# Refining a minibinder against an archaeal aromatic ring hydroxylating enzyme

The target was an aromatic ring hydroxylating enzyme from Archaea, or possibly one domain of it.

Target sequence: MSLEEKIREKLKGIIDPELGLNIVDLGLIYELKVDNGKALIRMSLTTPACPYGPKILSDAKKAVENVPGVKEARVEITFNPPWNPSMASDEVKAMFENII

Starting minibinder: GPSSRKRALRVNIFLEKGRVKVKVEPAKEGVKETPEAAVLRIKAKMRKVAEGKIPEVEELFLFTEKEEKEFRRLLRRLKRKFRKEAKKILQ

The predicted pose of the binder on its target:
Amino acid sequence: MSLEEKIREKLKGIIDPELGLNIVDLGLIYELKVDNGKALIRMSLTTPACPYGPKILSDAKKAVENVPGVKEARVEITFNPPWNPSMASDEVKAMFENII
Amino acid sequence: GPSSRKRALRVNIFLEKGRVKVKVEPAKEGVKETPEAAVLRIKAKMRKVAEGKIPEVEELFLFTEKEEKEFRRLLRRLKRKFRKEAKKILQ
């Protein structure tokens, strides 16, 4: 597995408490870059008002830092574009019962 | 333009006489998010209220007129589907 793939797998361990689904399958990881062991993750939250945002960001940073080969991790939050359920994996979208 | 004017909505989700109720009212302020994301969060909260995990929930949304129309359409679909699922479980 590439370093990027290993990072993505580690991030799947981080759950959005409001929806009960992991942040990767929700489509919250907008960009993942790794260069010389430096990881940059650009991600969002399901809402700008998410009270768990700081914890999710901290957990994401720690999870990425614990991947062998990662020297440092930066996690940046963005709401541009705002998250939409259509960004989630096909499996997760099916769980949303075709409301959208 | 006039179609881009924003409206804040308060959505209250609570249990009344054994049924989950969702009430929408005007509000002074709200959080900007897409109608689709808002309805999905409301669905998750309705399940938690129905399961007795939380007694009630208040959500505040900020929508354009177009977004509010879509939100209300999606919410109506959610309420209909939620009611059907509840009947299946009880039968």
């Amino acid at each position: 597995m590439s370093l990027e793939e290993k990072i993505r797998e580690k991030l799947k361990g981080i759950i959005d408490p409001e929806l009960g689904l992991n942040i990767v399958d929700l489509g919250l990881i907008y960009e993942l870059k790794v260069d010389n062991g430096k990881a940059l993750i650009r991600m969002s939250l399901t809402t700008p008002a998410c009270p768990y945002g700081p914890k999710i960001l901290s957990d994401a940073k720690k999870a990425v830092e614990n991947v062998p080969g990662v020297k440092e991790a930066r996690v940046e939050i963005t709401f541009n574009p705002p998250w939409n359920p259509s960004m989630a994996s096909d499996e997760v979208k099916a769980m949303f019962e075709n409301i959208i | 333009g006039p179609s881009s004017r924003k409206r804040a909505l308060r959505v209250n989700i609570f249990l009344e006489k054994g049924r989950v109720k969702v009430k929408v009212e005007p509000a002074k302020e709200g959080v900007k998010e897409t109608p689709e994301a808002a309805v999905l969060r409301i669905k998750a909260k309705m399940r938690k209220v129905a399961e007795g995990k939380i007694p009630e929930v208040e959500e505040l949304f900020l929508f354009t007129e177009k977004e509010e129309k879509e939100f209300r359409r999606l919410l109506r679909r959610l309420k209909r589907k939620f009611r059907k699922e509840a009947k299946k479980i009880l039968q």

All structures and binding outcomes here came from prediction, and none was measured.

## 1. Ala37 to Met, Leu74 to Phe

Ala37, in the binder's first helix, rested against target Trp83, while Leu74, in the second, grazed target Ile99 and Ile100. With both enlarged, the candidate ranked lower than the starting design, which remained the current lead. It could not be placed reliably on the target. Crowding was a plausible cause, at either position.

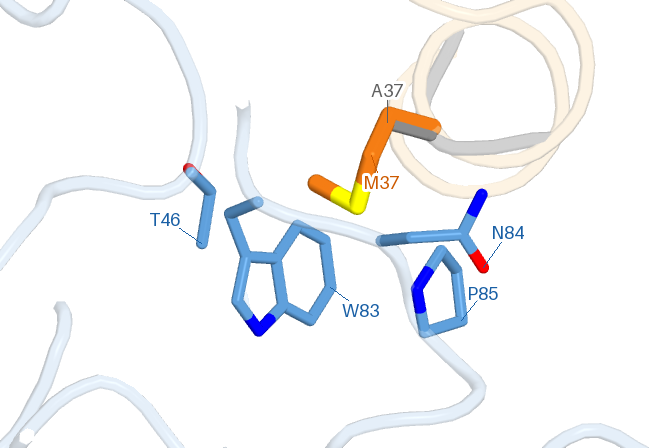
Ala37 to Met, overlaid on the earlier design's pose, with the old side chain gray, the new one orange and target Thr46, Trp83, Asn84 and Pro85 blue. Throughout, dashed lines are the polar contacts of just the one model drawn; only those that persist from model to model count as bonds in the text.

## 2. Leu40 to Ile, Arg41 to Lys, Leu78 to Ile

In the binder's first helix, Leu40 lay against target Leu19, Trp83, Pro85 and Phe96, and Arg41 formed a salt bridge with target Glu18 while touching Thr47. Binder Leu78, in the second helix, met target Ile99. Predicted affinity was lower, and no dependable binding mode emerged. The mutations preserved charge and hydrophobic character, suggesting that shape mattered somewhere among them.

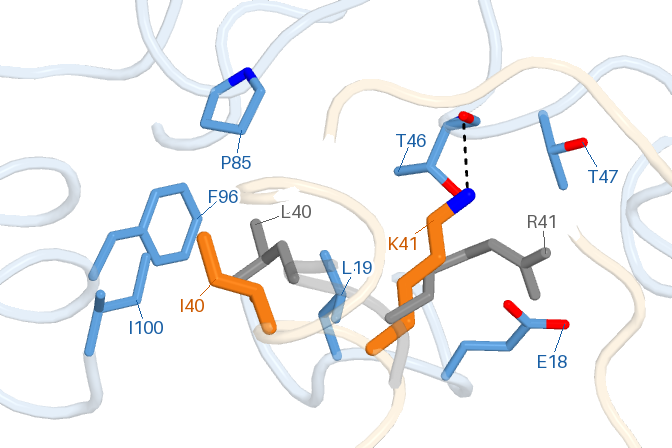
Leu40 to Ile and Arg41 to Lys, with target Glu18, Leu19, Thr47, Pro85 and Phe96.

## 3. Glu33 to Asp, Glu36 to Tyr, Arg41 to Tyr

Glu33, in a binder loop, hydrogen-bonded to target Thr47. In the first helix, Glu36 hydrogen-bonded to target Asn84 and touched Pro85 and Ile100, while binder Arg41 paired with target Glu18. The candidate came out behind in the prediction, its placement uncertain. Disturbing several polar interactions together may have been responsible.

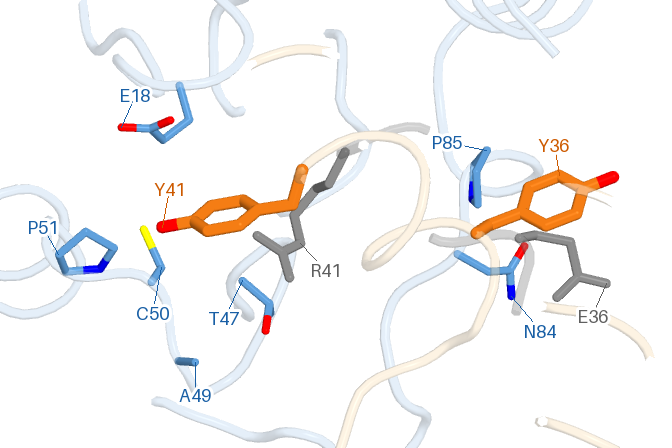
Arg41 to Tyr and Glu36 to Tyr, with target Glu18, Thr47, Asn84 and Pro85.

## 4. Arg41 to Leu

This mutation changed only binder Arg41, the partner of target Glu18 and Thr47. The predicted effect was negative, and the complex was no longer well defined. Leucine is shorter than arginine and uncharged, so the likely cost was the salt bridge.

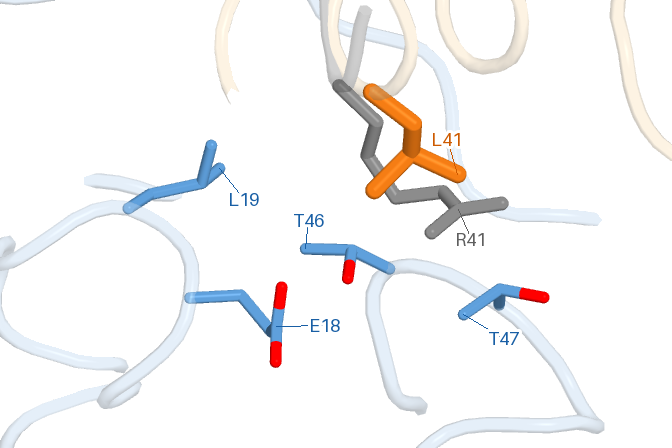
Arg41 to Leu, with target Glu18, Leu19, Thr46 and Thr47.

## 5. Lys32 to Met, Arg41 to Lys, Glu85 to Lys

Binder loop residue Lys32 brushed target Pro48, binder Arg41 paired with target Glu18, and Glu85 in the binder's second helix had no consistent partner. The candidate ranked lower and lacked a reliable fit. Lysine may be a poor substitute for arginine's broad, hydrogen-bonding guanidinium group, although it was never tried alone at position 41.

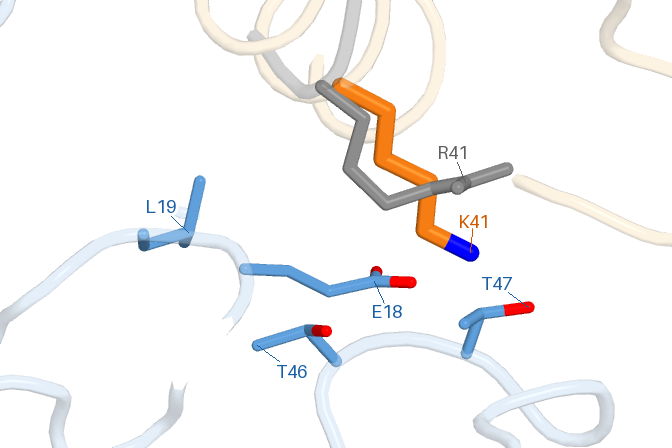
Arg41 to Lys, overlaid on the earlier design's pose, with target Glu18, Leu19, Thr46 and Thr47.

## 6. Glu36 to Gln, Leu40 to Val

Binder Glu36 contacted target Asn84, Pro85 and Ile100, and binder Leu40 occupied the target's hydrophobic patch of Leu19, Trp83, Pro85 and Phe96. Predicted affinity was far higher, and this candidate became the current lead.

Gln36 kept the glutamate's contacts, while Val40 exchanged target Trp83 for Ile99. Binder Arg41 gained contact with target Thr46, and binder Lys45 settled against target Glu18, although binder Arg77 lost its hydrogen bond to the target's Ile99 backbone. The smaller valine may have let the helix seat better, but neither mutation was tested separately.

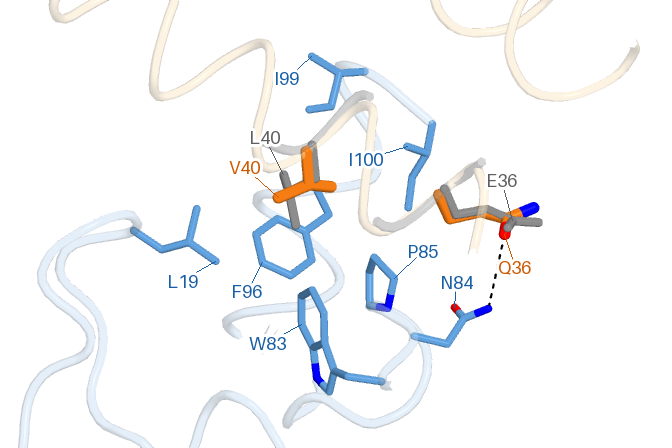
Leu40 to Val and Glu36 to Gln, with target Leu19, Trp83, Asn84, Pro85, Phe96 and Ile99.

## 7. Gln36 to Met

The current lead's Gln36 hydrogen-bonded to target Asn84 and lay against Pro85 and Ile100. Methionine was predicted to destabilize the complex greatly, leaving no trustworthy arrangement. It is similar in size but lacks the amide, which suggested that a polar group was needed beside target Asn84.

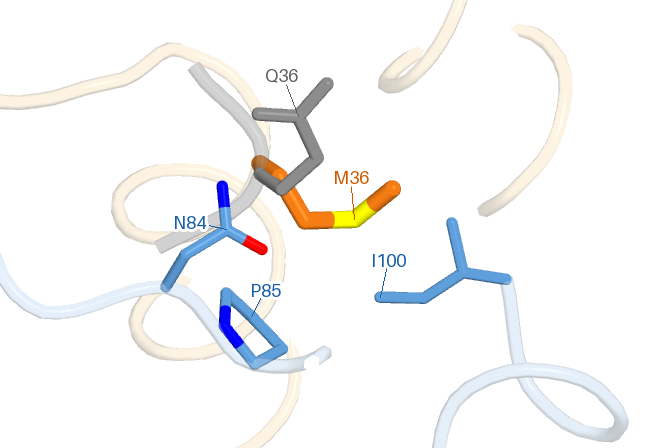
Gln36 to Met, with target Asn84, Pro85 and Ile100.

## 8. Lys48 to Ile, Arg77 to Lys

Both binder residues hydrogen-bonded to the target's backbone, Lys48 from the first helix to Pro17, and Arg77 from the second to Ile100. The candidate came out far behind in the prediction, with its position unresolved. Isoleucine's side chain cannot donate a hydrogen bond and lysine has less reach than arginine, so either link may have suffered.

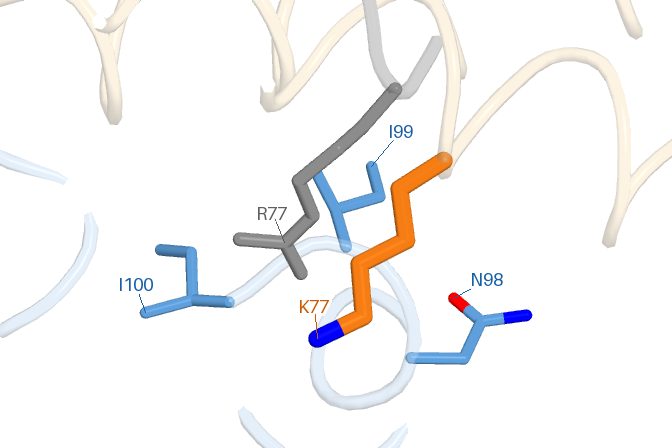
Arg77 to Lys, with target Asn98, Ile99 and Ile100.

## 9. Lys45 to Ala

Lys45, in the binder's first helix, lay along target Glu18 and formed a salt bridge with it. The predicted effect was strongly negative. Ala45 made no lasting contact, and binder Val40 lost target Ile99. New contacts from binder Arg41, Ala44 and Lys48 to target Thr46, Leu19 and Glu18, respectively, apparently could not make up for the missing charge pair.

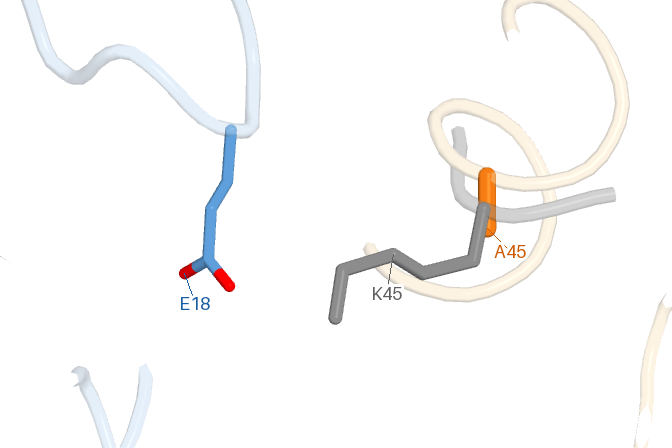
Lys45 to Ala, with target Glu18.

## 10. Val31 to Asn, Ala37 to Leu

Val31, in the binder loop, sat against target Pro48 and Ala49, and binder Ala37 against target Trp83. The candidate ranked far lower, and no credible docking emerged. Both larger replacements for Ala37 had now fared poorly, hinting at limited room, though making position 31 polar could equally have explained this result.

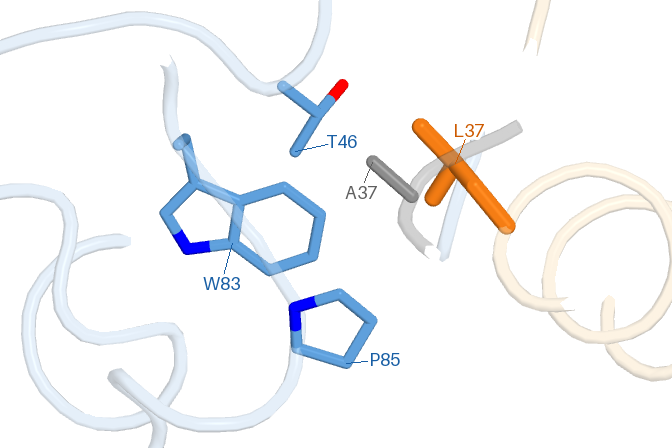
Ala37 to Leu, with target Thr46, Trp83 and Pro85.

## 11. Glu33 to Arg, Arg41 to Tyr, Arg77 to Lys

Binder Glu33 and Arg77 hydrogen-bonded to target Thr47 and the Ile100 backbone, respectively, while binder Arg41 engaged target Glu18, Thr46 and Thr47. Predicted affinity was much lower, and the binding mode was uncertain. Losing Arg41 probably contributed, as in candidate 4, but its share could not be separated from the others.

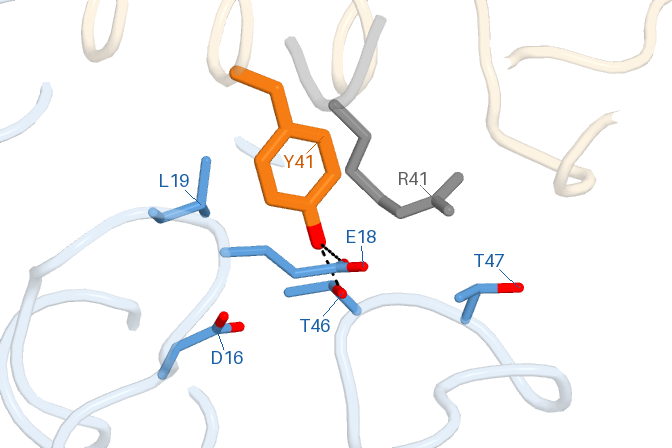
Arg41 to Tyr, with target Asp16, Glu18, Leu19, Thr46 and Thr47.

## 12. Val40 to Ser, Glu59 to Asp, Leu74 to Ser

Binder Val40 touched target Leu19, Pro85, Phe96 and Ile99. Glu59, on a binder strand, sat near the like-charged target Glu18, and binder Leu74 skimmed target Ile99 and Ile100. The mutations were predicted to destabilize the complex severely, and its geometry became unreliable. Replacing nonpolar side chains with serine plausibly left hydrophobic surface uncovered.

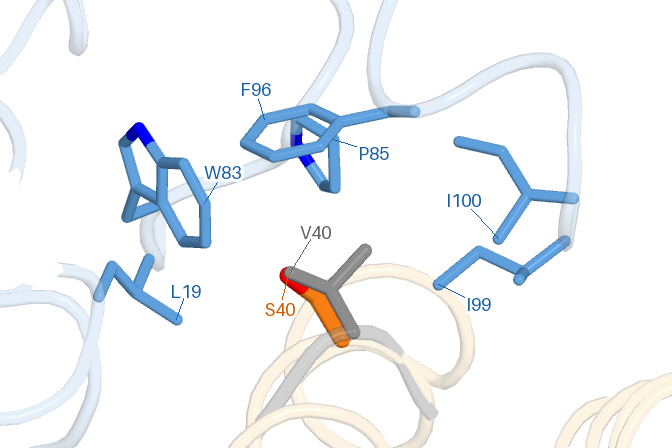
Val40 to Ser, overlaid on the earlier design's pose, with target Leu19, Pro85, Phe96 and Ile99.

## 13. Thr34 to Lys

Thr34, in the binder loop, hydrogen-bonded to the backbone of target Trp83. The candidate ranked far lower. Lys34 only brushed target Trp83 and Asn84, while binder Val40 lost target Ile99 and binder Arg77 gained packing against target Ile100. A long, flexible lysine probably could not reproduce threonine's close-range hydrogen bond.

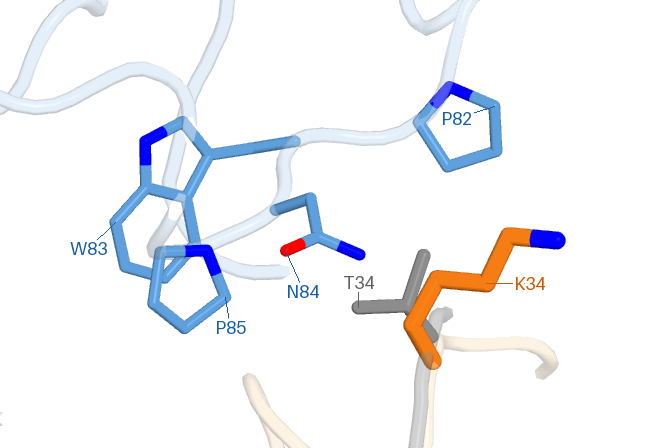
Thr34 to Lys, with target Pro82, Trp83, Asn84 and Pro85.

## 14. Val39 to Ile

Val39, in the binder's first helix, made only glancing contact with target Ile99. The predicted effect was positive, and the candidate became the current lead. Ile39 now rested against target Ile99, while binder Val40 gave up that contact. The extra carbon likely helped fill a gap beside this hydrophobic residue.

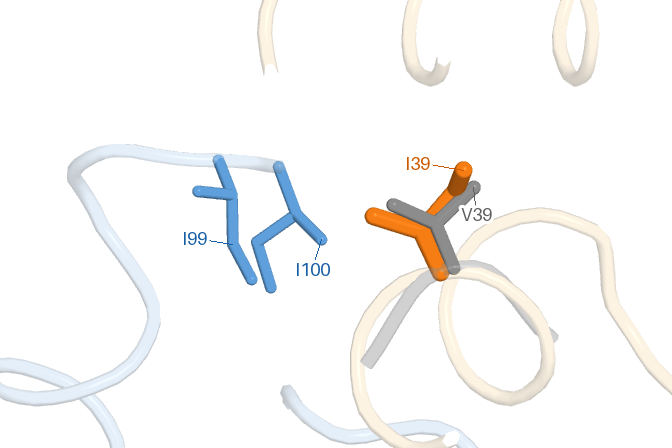
Val39 to Ile, with target Ile99 and Ile100.

## 15. Val40 to Thr, Leu74 to Tyr

In the current lead, Val40 contacted target Leu19, Pro85 and Phe96, and Leu74 met target Ile100. This candidate came out far behind in the prediction.

Thr40 traded target Pro85 for Trp83, and Tyr74 reached target Ile99 as well as Ile100. Binder Lys43 and Ala44 gained contacts, but binder Thr34 and Arg77 lost their hydrogen bonds to the target backbone, and binder Ile39 lost target Ile99. Either the hydroxyl in a hydrophobic patch or the bulky ring may have shifted the interface.

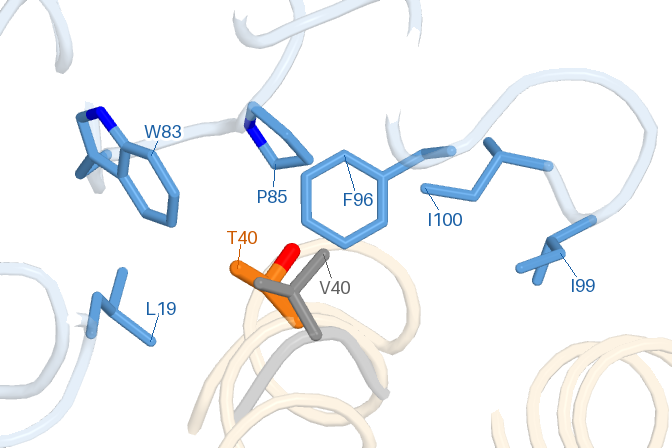
Val40 to Thr, with target Leu19, Trp83, Pro85 and Phe96.

## 16. Gln36 to Glu, Lys43 to Tyr, Lys69 to Arg

Binder Gln36 by now touched target Pro85 and Ile100 without bonding to Asn84. Lys43, in the binder's first helix, lay against target Ile99, and Lys69, in the second, had no regular partner. Predicted affinity was higher, making this the current lead.

The restored Glu36 hydrogen-bonded to target Asn84, as did binder Thr34, which left the target's Trp83 backbone. Tyr43 kept contact with target Ile99, binder Ile39 lost it, and Arg69 remained unengaged. Binder Glu33 also gained packing against target Thr47. The bonds to Asn84 or the aromatic surface of Tyr43 may have helped, but no mutation could be credited alone.

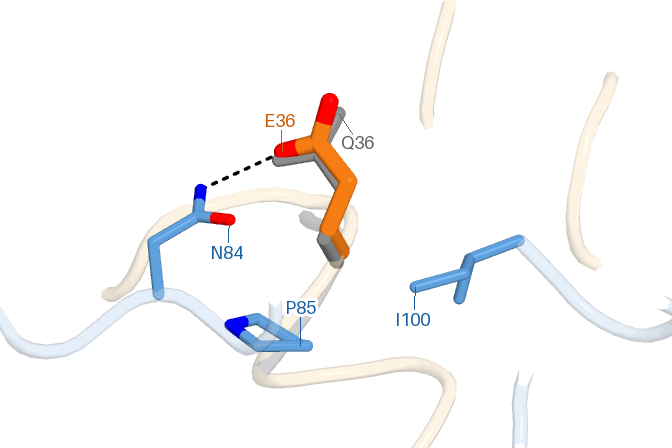
Gln36 to Glu, with target Asn84, Pro85 and Ile100.

## The resulting design

Candidate 16 was the best overall, ranking far higher than the start, with a confidently predicted interface. It carried Val39 to Ile, Leu40 to Val, Lys43 to Tyr and Lys69 to Arg.

Final sequence: GPSSRKRALRVNIFLEKGRVKVKVEPAKEGVKETPEAAIVRIYAKMRKVAEGKIPEVEELFLFTEKEEREFRRLLRRLKRKFRKEAKKILQ

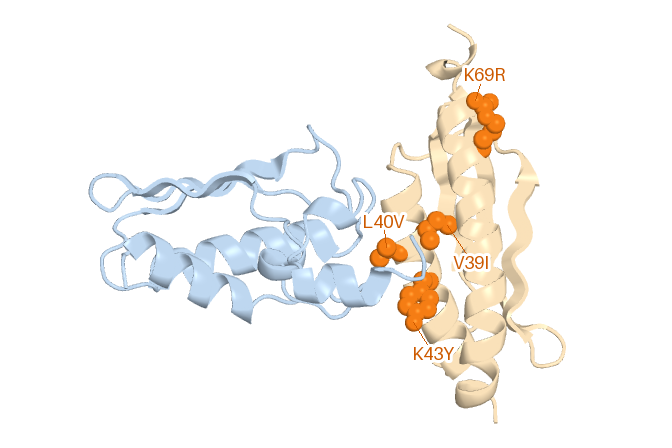
The final complex, with the target pale blue, the binder pale orange and side chains that differ from the start as orange spheres.

## What this target wanted from a binder

The predictions favored an interface carried mainly by the binder's first helix. A compact, nonpolar valine at position 40 suited target Leu19, Pro85 and Phe96, with a small alanine at 37 against target Trp83. Binder Ile39, Tyr43, Leu74 and Leu78 supplied hydrophobic surface for target Ile99 and Ile100.

Around that core, the predictions favored binder Arg41 and Lys45 opposite target Glu18, and polar side chains near target Asn84: threonine at 34 and glutamate or glutamine at 36. The best design also kept binder Val31 and Glu33 against the target loop from Thr47 to Ala49, and binder Lys48 and Arg77 bonded to the target backbone.

The clearest changes to avoid, each predicted to lower affinity on its own, were removing the positive charge at 41 or 45, methionine at 36 and lysine at 34. Bulk at 37, polar residues at 40 and lysine at 41 or 77 also looked unfavorable, but were seen only alongside other mutations.